# Fitting a minibinder to a thioredoxin-family protein

A tryptophan, large and flat, sits just ahead of the Cys-Pro-Pro-Cys motif in our target, a thioredoxin-family protein from Mycoplasmatota. We began with a 90-residue minibinder modelled against the surface around it.

The target: MSVMLINTTKENIKNGLDSGIKILNFHASWCPPCKMLKPVLEELVEKQNIDIYRIDVDEDRDFAKEKQITSIPVTFIYKDGKEVTKLLGYMSYENLLNEINKIK

The starting binder: DFKEKVKRLLKELGLEAKEVSKVRLYFETVYRDKGERRTYRVFVRLKEDGSFEVYFLSKSGEPWILGEFWDVEELLHYLRWAVEVMRKNQ

Predicted starting complex, target first:
Amino acid sequence: MSVMLINTTKENIKNGLDSGIKILNFHASWCPPCKMLKPVLEELVEKQNIDIYRIDVDEDRDFAKEKQITSIPVTFIYKDGKEVTKLLGYMSYENLLNEINKIK
Amino acid sequence: DFKEKVKRLLKELGLEAKEVSKVRLYFETVYRDKGERRTYRVFVRLKEDGSFEVYFLSKSGEPWILGEFWDVEELLHYLRWAVEVMRKNQ
Repeated sequence: MSVMLINTTKENIKNGLDSGIKILNFHASWCPPCKMLKPVLEELVEKQNIDIYRIDVDEDRDFAKEKQITSIPVTFIYKDGKEVTKLLGYMSYENLLNEINKIK
Repeated sequence: DFKEKVKRLLKELGLEAKEVSKVRLYFETVYRDKGERRTYRVFVRLKEDGSFEVYFLSKSGEPWILGEFWDVEELLHYLRWAVEVMRKNQ
């Protein structure tokens, strides 16, 4: 099954977080640290086979409000449908991978 | 003190800071999003705990925190980086 960095909305992903390790990321097109994080997330998809769902806060404000997002980028790591980690701001591939490995 | 350093950096980058208070300033920058030129107002404030916060105000007045820093040199490094990233996407 192919894994992808998926730009989407809440309605299109709710069950996509239910199994395995998944990532939910909130961003905006004008956000500099978000732009720098995108290639980090793409590398993670390619090398670790983890599906990543990206929510543009300007395109799905209701979901951002539901998750009480006040900073971007913010990255949530899910394991089997449960949010287990919330990471604020930009981080390198190595640091993000380290956080994921703590959960595996 | 941090305001003087931030103003100097922004002037070096061709930007002008506007002071809002003793602990807060902002600058505006141009950013191209899908071919459309837009102006963004970026705020920098010194918080009561001594840290610095960089944030953006949306059209609805909703703040979006972009970064938090403990010292002014980290703040300056971040601001230079952020401006350079924004310019690459113009």

All structures and outcomes here were computed, and none was confirmed by experiment. A script chose the mutations, and each mutant was built on the current lead and compared with it.

## 1. p.Leu66Trp

Predicted affinity after p.Leu66Trp stood below that of the starting design. On the binder's fifth strand, Leu66 had only grazed target Trp30, Cys31, Pro33 and Ile72. The mutant could not be placed reliably on the target, perhaps because an indole ring needed more room than this spot offered.

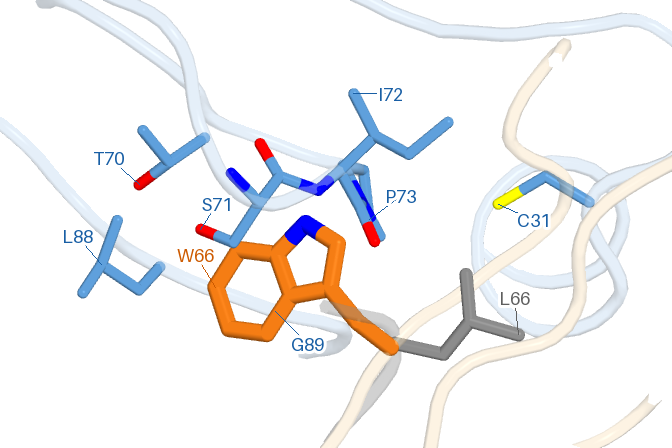
p.Leu66Trp laid onto the earlier pose near target Cys31 and Ile72, with the old side chain gray, the new one orange and target residues blue. Here and below, any dashes link polar atoms that lie close in one sampled model; the text counts only contacts that most of the models share.

## 2. p.Trp64Asp

Next came p.Trp64Asp, which gave a looser predicted binder than the current lead. Binder Trp64, on the same strand, had rested against target Trp30, Val57, Ile69, Thr70 and Ile72. With aspartate, no dependable binding arrangement emerged. A short, charged side chain was probably a poor match for this largely hydrophobic patch.

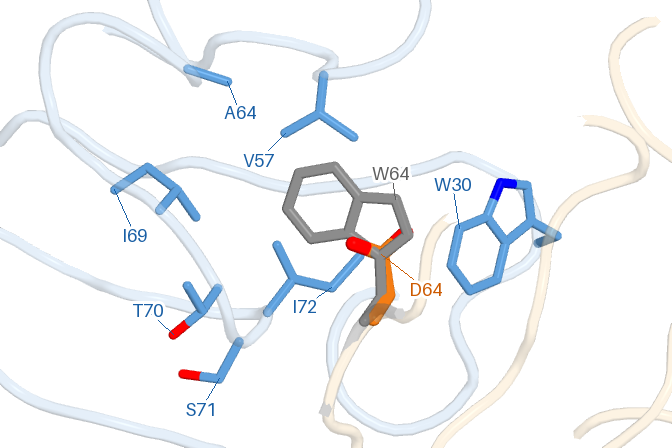
p.Trp64Asp laid onto the earlier pose, with target Trp30, Val57, Ile69 and Ile72.

## 3. p.Tyr40Arg

The p.Tyr40Arg mutant's modelled grip was far tighter than before, and it became the current lead. On the third strand, arginine kept the tyrosine's packing against target Trp30 and added a salt bridge to target Asp58. Its long, positively charged side chain seemed to suit a ring with an acid nearby.

The neighbours shifted too. Binder Thr29 met target Trp30 as binder Phe56 and Trp64 left it, and a hydrogen bond to target Ser29 passed from binder Asp33 to Tyr31.

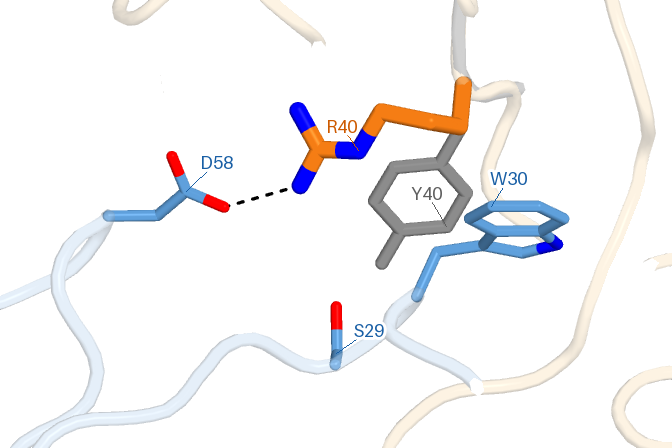
p.Tyr40Arg with the old binder laid onto the new pose, beside target Ser29, Trp30 and Asp58.

## 4. p.Arg40Lys

Introducing p.Arg40Lys left predicted affinity essentially unchanged, so we kept arginine. Lysine still lay against target Trp30 but made no salt bridge to target Asp58, which instead took a hydrogen bond from binder Trp64. Positive charge in this area may have mattered more than the particular bridge.

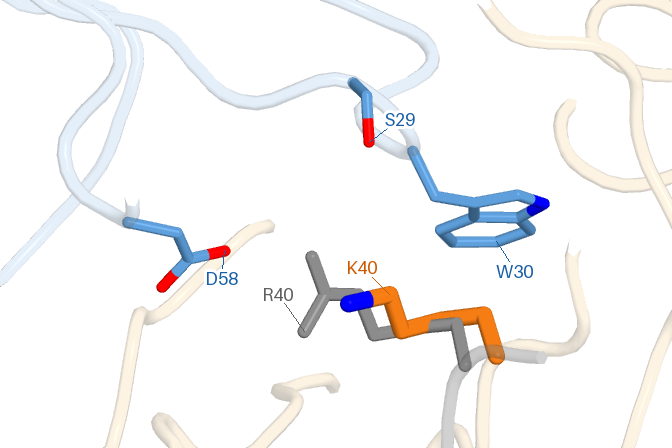
p.Arg40Lys beside target Ser29, Trp30 and Asp58.

## 5. p.Glu62Leu

The p.Glu62Leu mutant was predicted to bind less tightly than the current lead. Glu62, on the binder's fifth strand, had leaned on target Lys65 and formed a salt bridge with it. Leucine found no lasting contact, and binder Ser60 lost its hold on target Arg61. A hydrophobic side chain apparently had little to offer these charged residues.

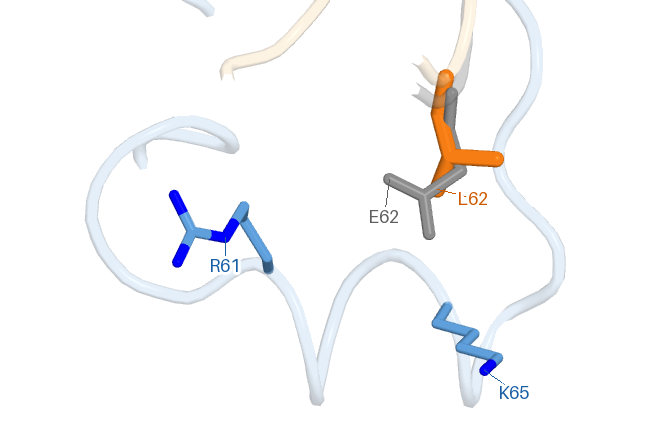
p.Glu62Leu with target Arg61 and Lys65.

## 6. p.Met86Trp

For p.Met86Trp, the computed verdict was a large loss. Met86, in the binder's second helix, had fitted against target Trp30, Pro32 and Lys35, whereas the mutant's position on the target was uncertain. A flexible methionine could presumably follow a contour that a broad, rigid ring could not.

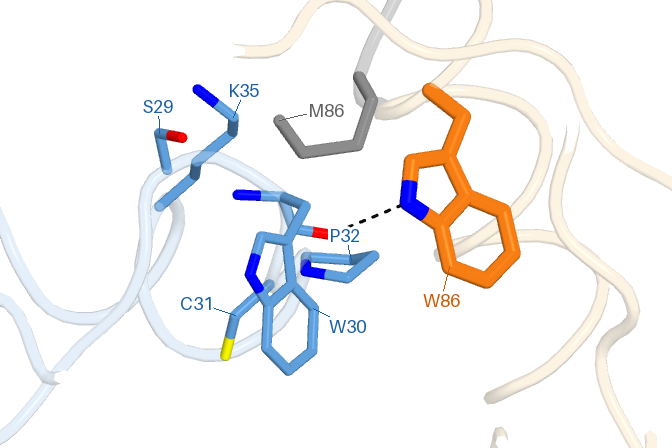
p.Met86Trp near target Trp30, Pro32 and Lys35.

## 7. p.Val42Leu

After p.Val42Leu, modelled affinity fell below that of the current lead. Both side chains touched target Trp30 from the binder's third strand, but in the mutant, binder Trp64 no longer reached target Ile72. The extra carbon may have disturbed the neighbouring fit.

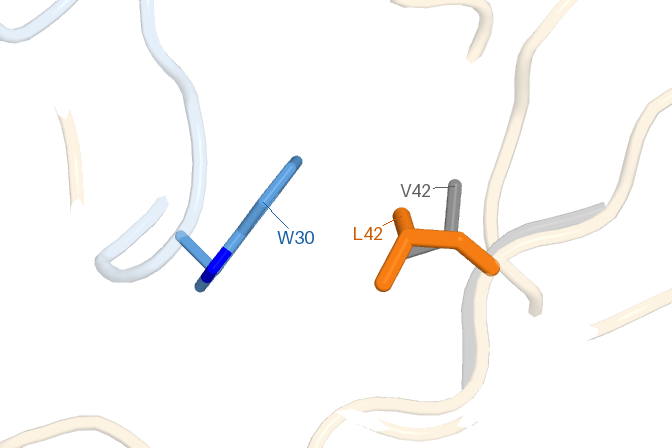
p.Val42Leu against target Trp30.

## 8. p.Val85Asp

We then evaluated p.Val85Asp and obtained a much looser predicted binder. From the second helix, valine had packed against target Pro32 and Lys35. Aspartate kept the packing and a backbone hydrogen bond with Lys35, and even added a salt bridge to it, but lost Pro32. The new charge pair apparently could not make up for losing nonpolar contact with the proline.

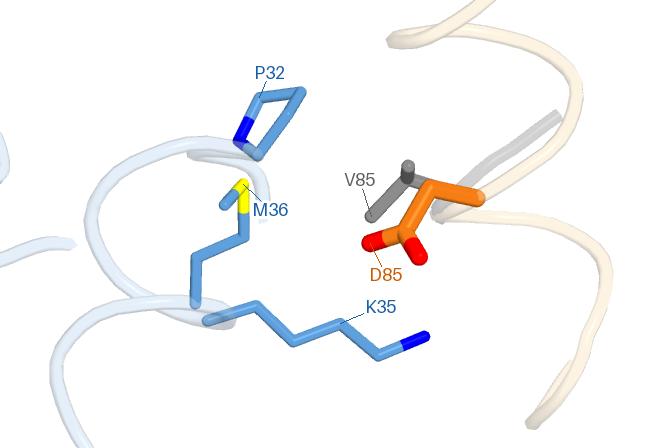
p.Val85Asp with target Pro32, Lys35 and Met36.

## 9. p.Lys34Tyr

With p.Lys34Tyr, the expected grip on the target was looser than before. Lys34, in a binder loop, had formed a salt bridge with target Glu59, while tyrosine merely brushed target Asn7 and Lys38. Trading a charge pair for glancing contacts was the likely cost.

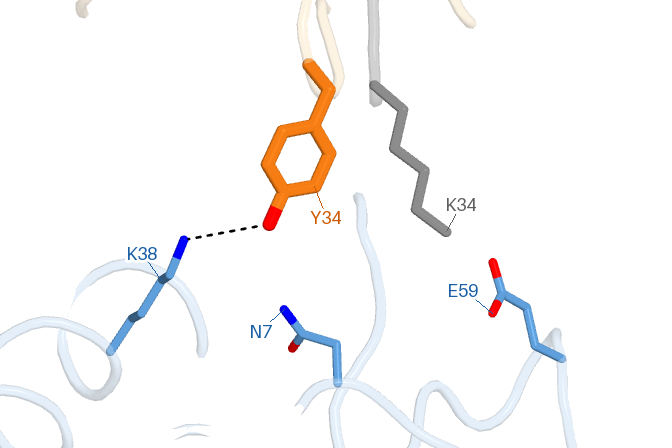
p.Lys34Tyr with target Asn7, Lys38 and Glu59.

## 10. p.Arg40Glu

Introducing p.Arg40Glu decreased predicted affinity. Glutamate still lay against target Trp30, but the salt bridge to target Asp58 was gone. Binder Trp64 gained a hydrogen bond to Asp58, and binder Val85 reached target Met36. Since lysine had lost the same bridge without penalty, the likelier trouble was a negative charge near the aspartate.

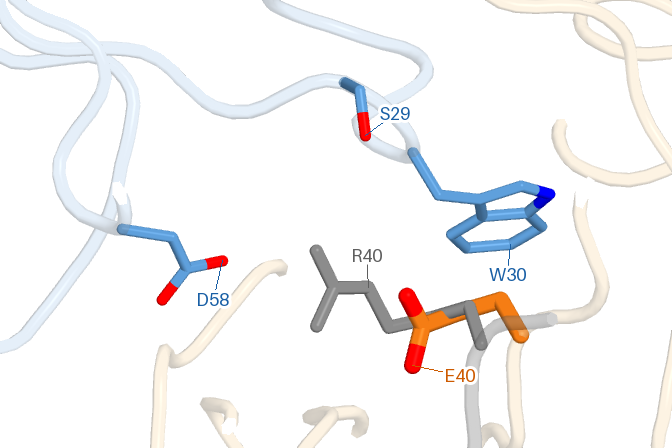
p.Arg40Glu beside target Ser29, Trp30 and Asp58.

## 11. p.Tyr31Phe

The p.Tyr31Phe mutant was modelled as binding less tightly than the current lead. On the binder's second strand, the ring still rested on target Ser29 and Trp30, but removing the hydroxyl removed the hydrogen bond to Ser29. That bond appeared to be useful in this design.

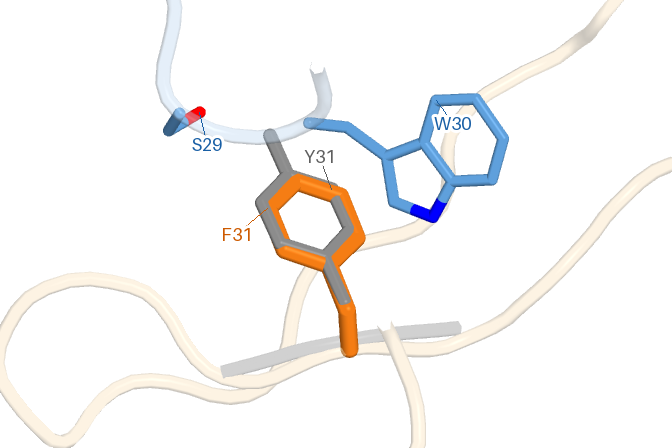
p.Tyr31Phe with target Ser29 and Trp30.

## 12. p.Phe56Ile

The prediction for p.Phe56Ile was a large loss. On the fourth strand, phenylalanine had contacted target Ala28 and Ile72, whereas isoleucine met target Trp30. Binder Trp64 also moved onto Trp30, while binder Thr29 and Val42 came off it and Tyr31 lost its hydrogen bond to target Ser29. The branched side chain may have crowded the packing around the target's tryptophan.

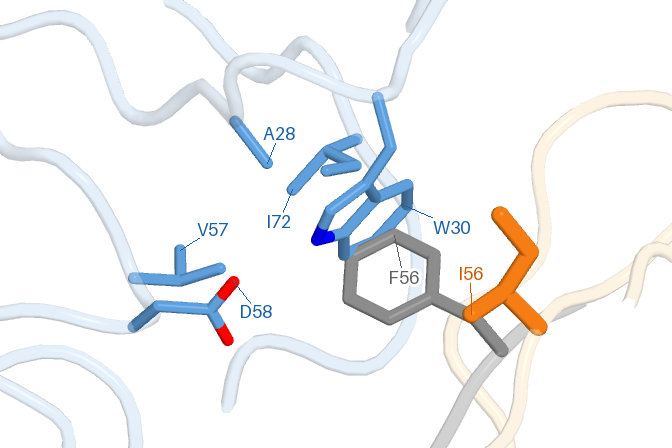
p.Phe56Ile among target Ala28, Trp30 and Ile72.

## 13. p.Trp64Phe

Predicted affinity after p.Trp64Phe stood above that of the current lead, and we carried the mutation forward. Phenylalanine kept the contacts with target Val57, Ala64, Ile69 and Ile72, giving up only Thr70. Together with the aspartate result, this suggested that the patch favored a hydrophobic ring, and that the smaller one fitted more comfortably.

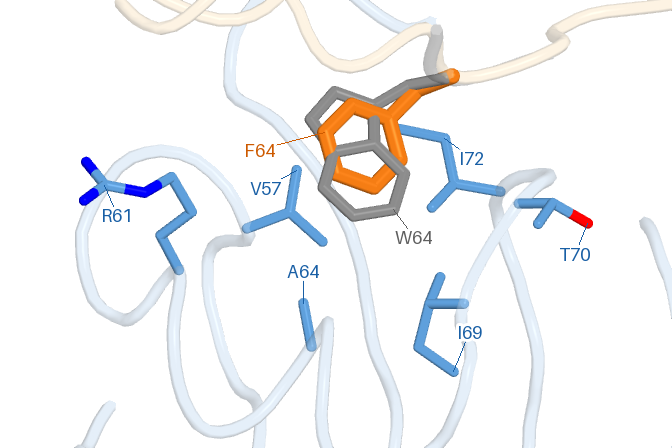
p.Trp64Phe among target Val57, Ala64, Ile69 and Ile72.

## 14. p.Ala82Lys

Our next mutation, p.Ala82Lys, produced a far looser predicted binder. Ala82, in the second helix, had sat against target Pro32, and with lysine the model settled on no convincing complex. So close an approach probably left no space for a long, charged side chain.

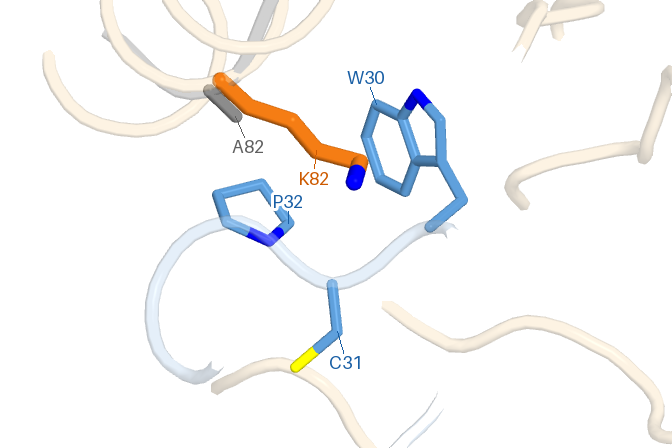
p.Ala82Lys laid onto the earlier pose, near target Trp30, Cys31 and Pro32.

## 15. p.Phe56Ala

The p.Phe56Ala mutant's computed grip was tighter than before, making it the current lead. Alanine exchanged phenylalanine's contacts with target Ala28 and Ile72 for one with Trp30. Binder Phe64 also reached Trp30, and binder Lys59 gained packing and a backbone hydrogen bond with target Asp58. Meanwhile, binder Thr29 left Trp30, and binder Tyr31 lost its hydrogen bond and Asp33 its packing with target Ser29.

Isoleucine had caused some of the same shifts, so those alone could not explain either result. Alanine may have left room for a closer fit, although the isoleucine mutant also differed in carrying Trp64.

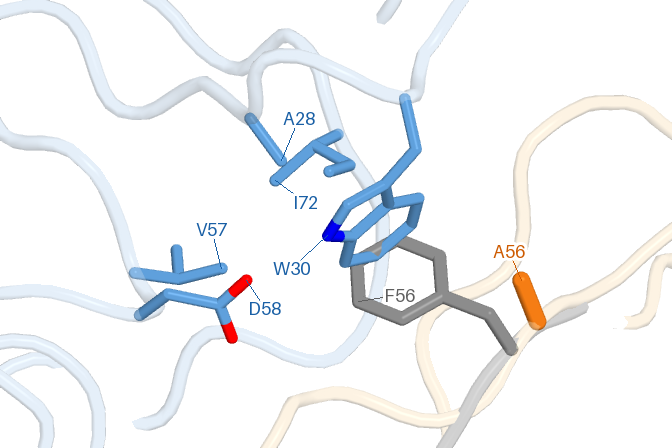
p.Phe56Ala among target Ala28, Trp30, Asp58 and Ile72.

## 16. p.Glu62Gln

Introducing p.Glu62Gln made little difference to predicted affinity, and glutamate stayed. Its salt bridges to target Arg61 and Lys65 gave way to glutamine's faint contact with target Lys65 and Ile69. Given the earlier loss with leucine, polarity seemed more important here than charge.

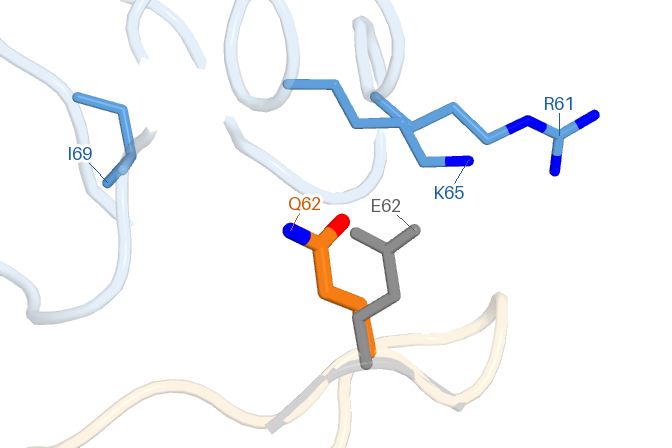
p.Glu62Gln with target Arg61, Lys65 and Ile69.

## 17. p.Val85Phe

The p.Val85Phe mutant was expected to bind about as tightly as the current lead, and was not adopted. Phenylalanine kept valine's contacts with target Pro32 and Met36 and added Lys35, which binder Asn89 released. This helix position seemed to tolerate bulk, provided the side chain stayed nonpolar.

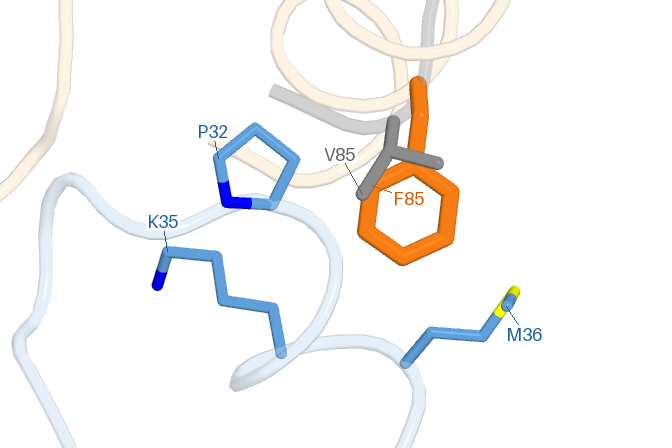
p.Val85Phe with target Pro32, Lys35 and Met36.

## 18. p.Tyr31Phe

For p.Tyr31Phe on this newer lead, the computed verdict was neutral, and we retained tyrosine. Both rings packed against target Ser29 and Trp30. The tyrosine's hydrogen bond had already disappeared with p.Phe56Ala, which plausibly explained why the same mutation no longer carried a cost.

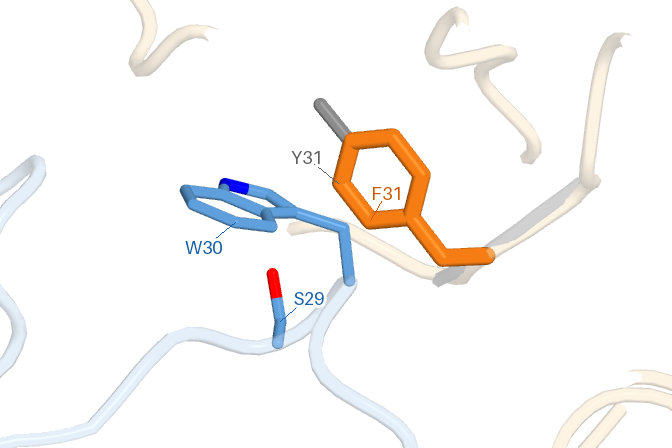
p.Tyr31Phe beside target Ser29 and Trp30.

## The resulting design

The best design combined p.Tyr40Arg, p.Trp64Phe and p.Phe56Ala. Its interface was modelled with confidence, and its predicted binding was far stronger than that of the starting binder.

The final sequence: DFKEKVKRLLKELGLEAKEVSKVRLYFETVYRDKGERRTRRVFVRLKEDGSFEVYALSKSGEPFILGEFWDVEELLHYLRWAVEVMRKNQ

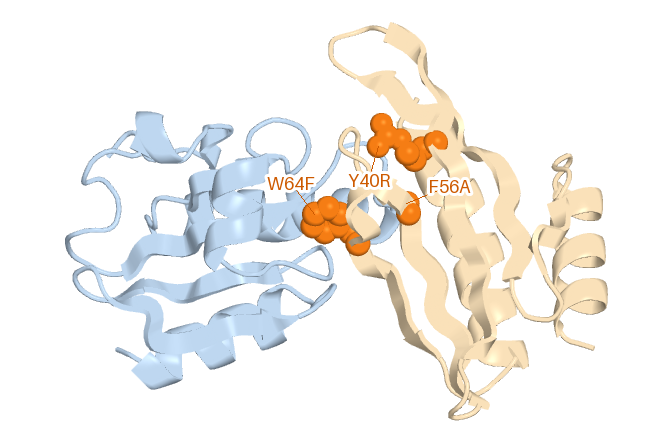
The whole final complex, with the target pale blue, the binder pale orange and the side chains that differ from the start as orange spheres.

## What this target wanted

The predictions favored a close fit around target Trp30, supplied by binder Tyr31, Arg40, Ala56, Phe64, Leu66 and Met86. Position 40 did best with a positive side chain near target Asp58, position 56 with a small one, and position 64 with phenylalanine against target Val57, Ile69 and Ile72. Binder Ile65, never mutated, hydrogen-bonded backbone to backbone with target Thr70 and Ile72.

Over target Pro32, the models preferred alanine at binder position 82, a nonpolar residue at 85 and methionine at 86. Among the charged contacts, they favored binder Lys34 opposite target Glu59, and a polar residue at 62 facing target Arg61 and Lys65. The hydroxyl of binder Tyr31 seemed to help only while it had a partner.

The predictions argued against extra bulk at binder positions 42, 66, 82 and 86, isoleucine at 56, leucine at 62, and acidic side chains at 40, 64 and 85, even where the acid gained a salt bridge.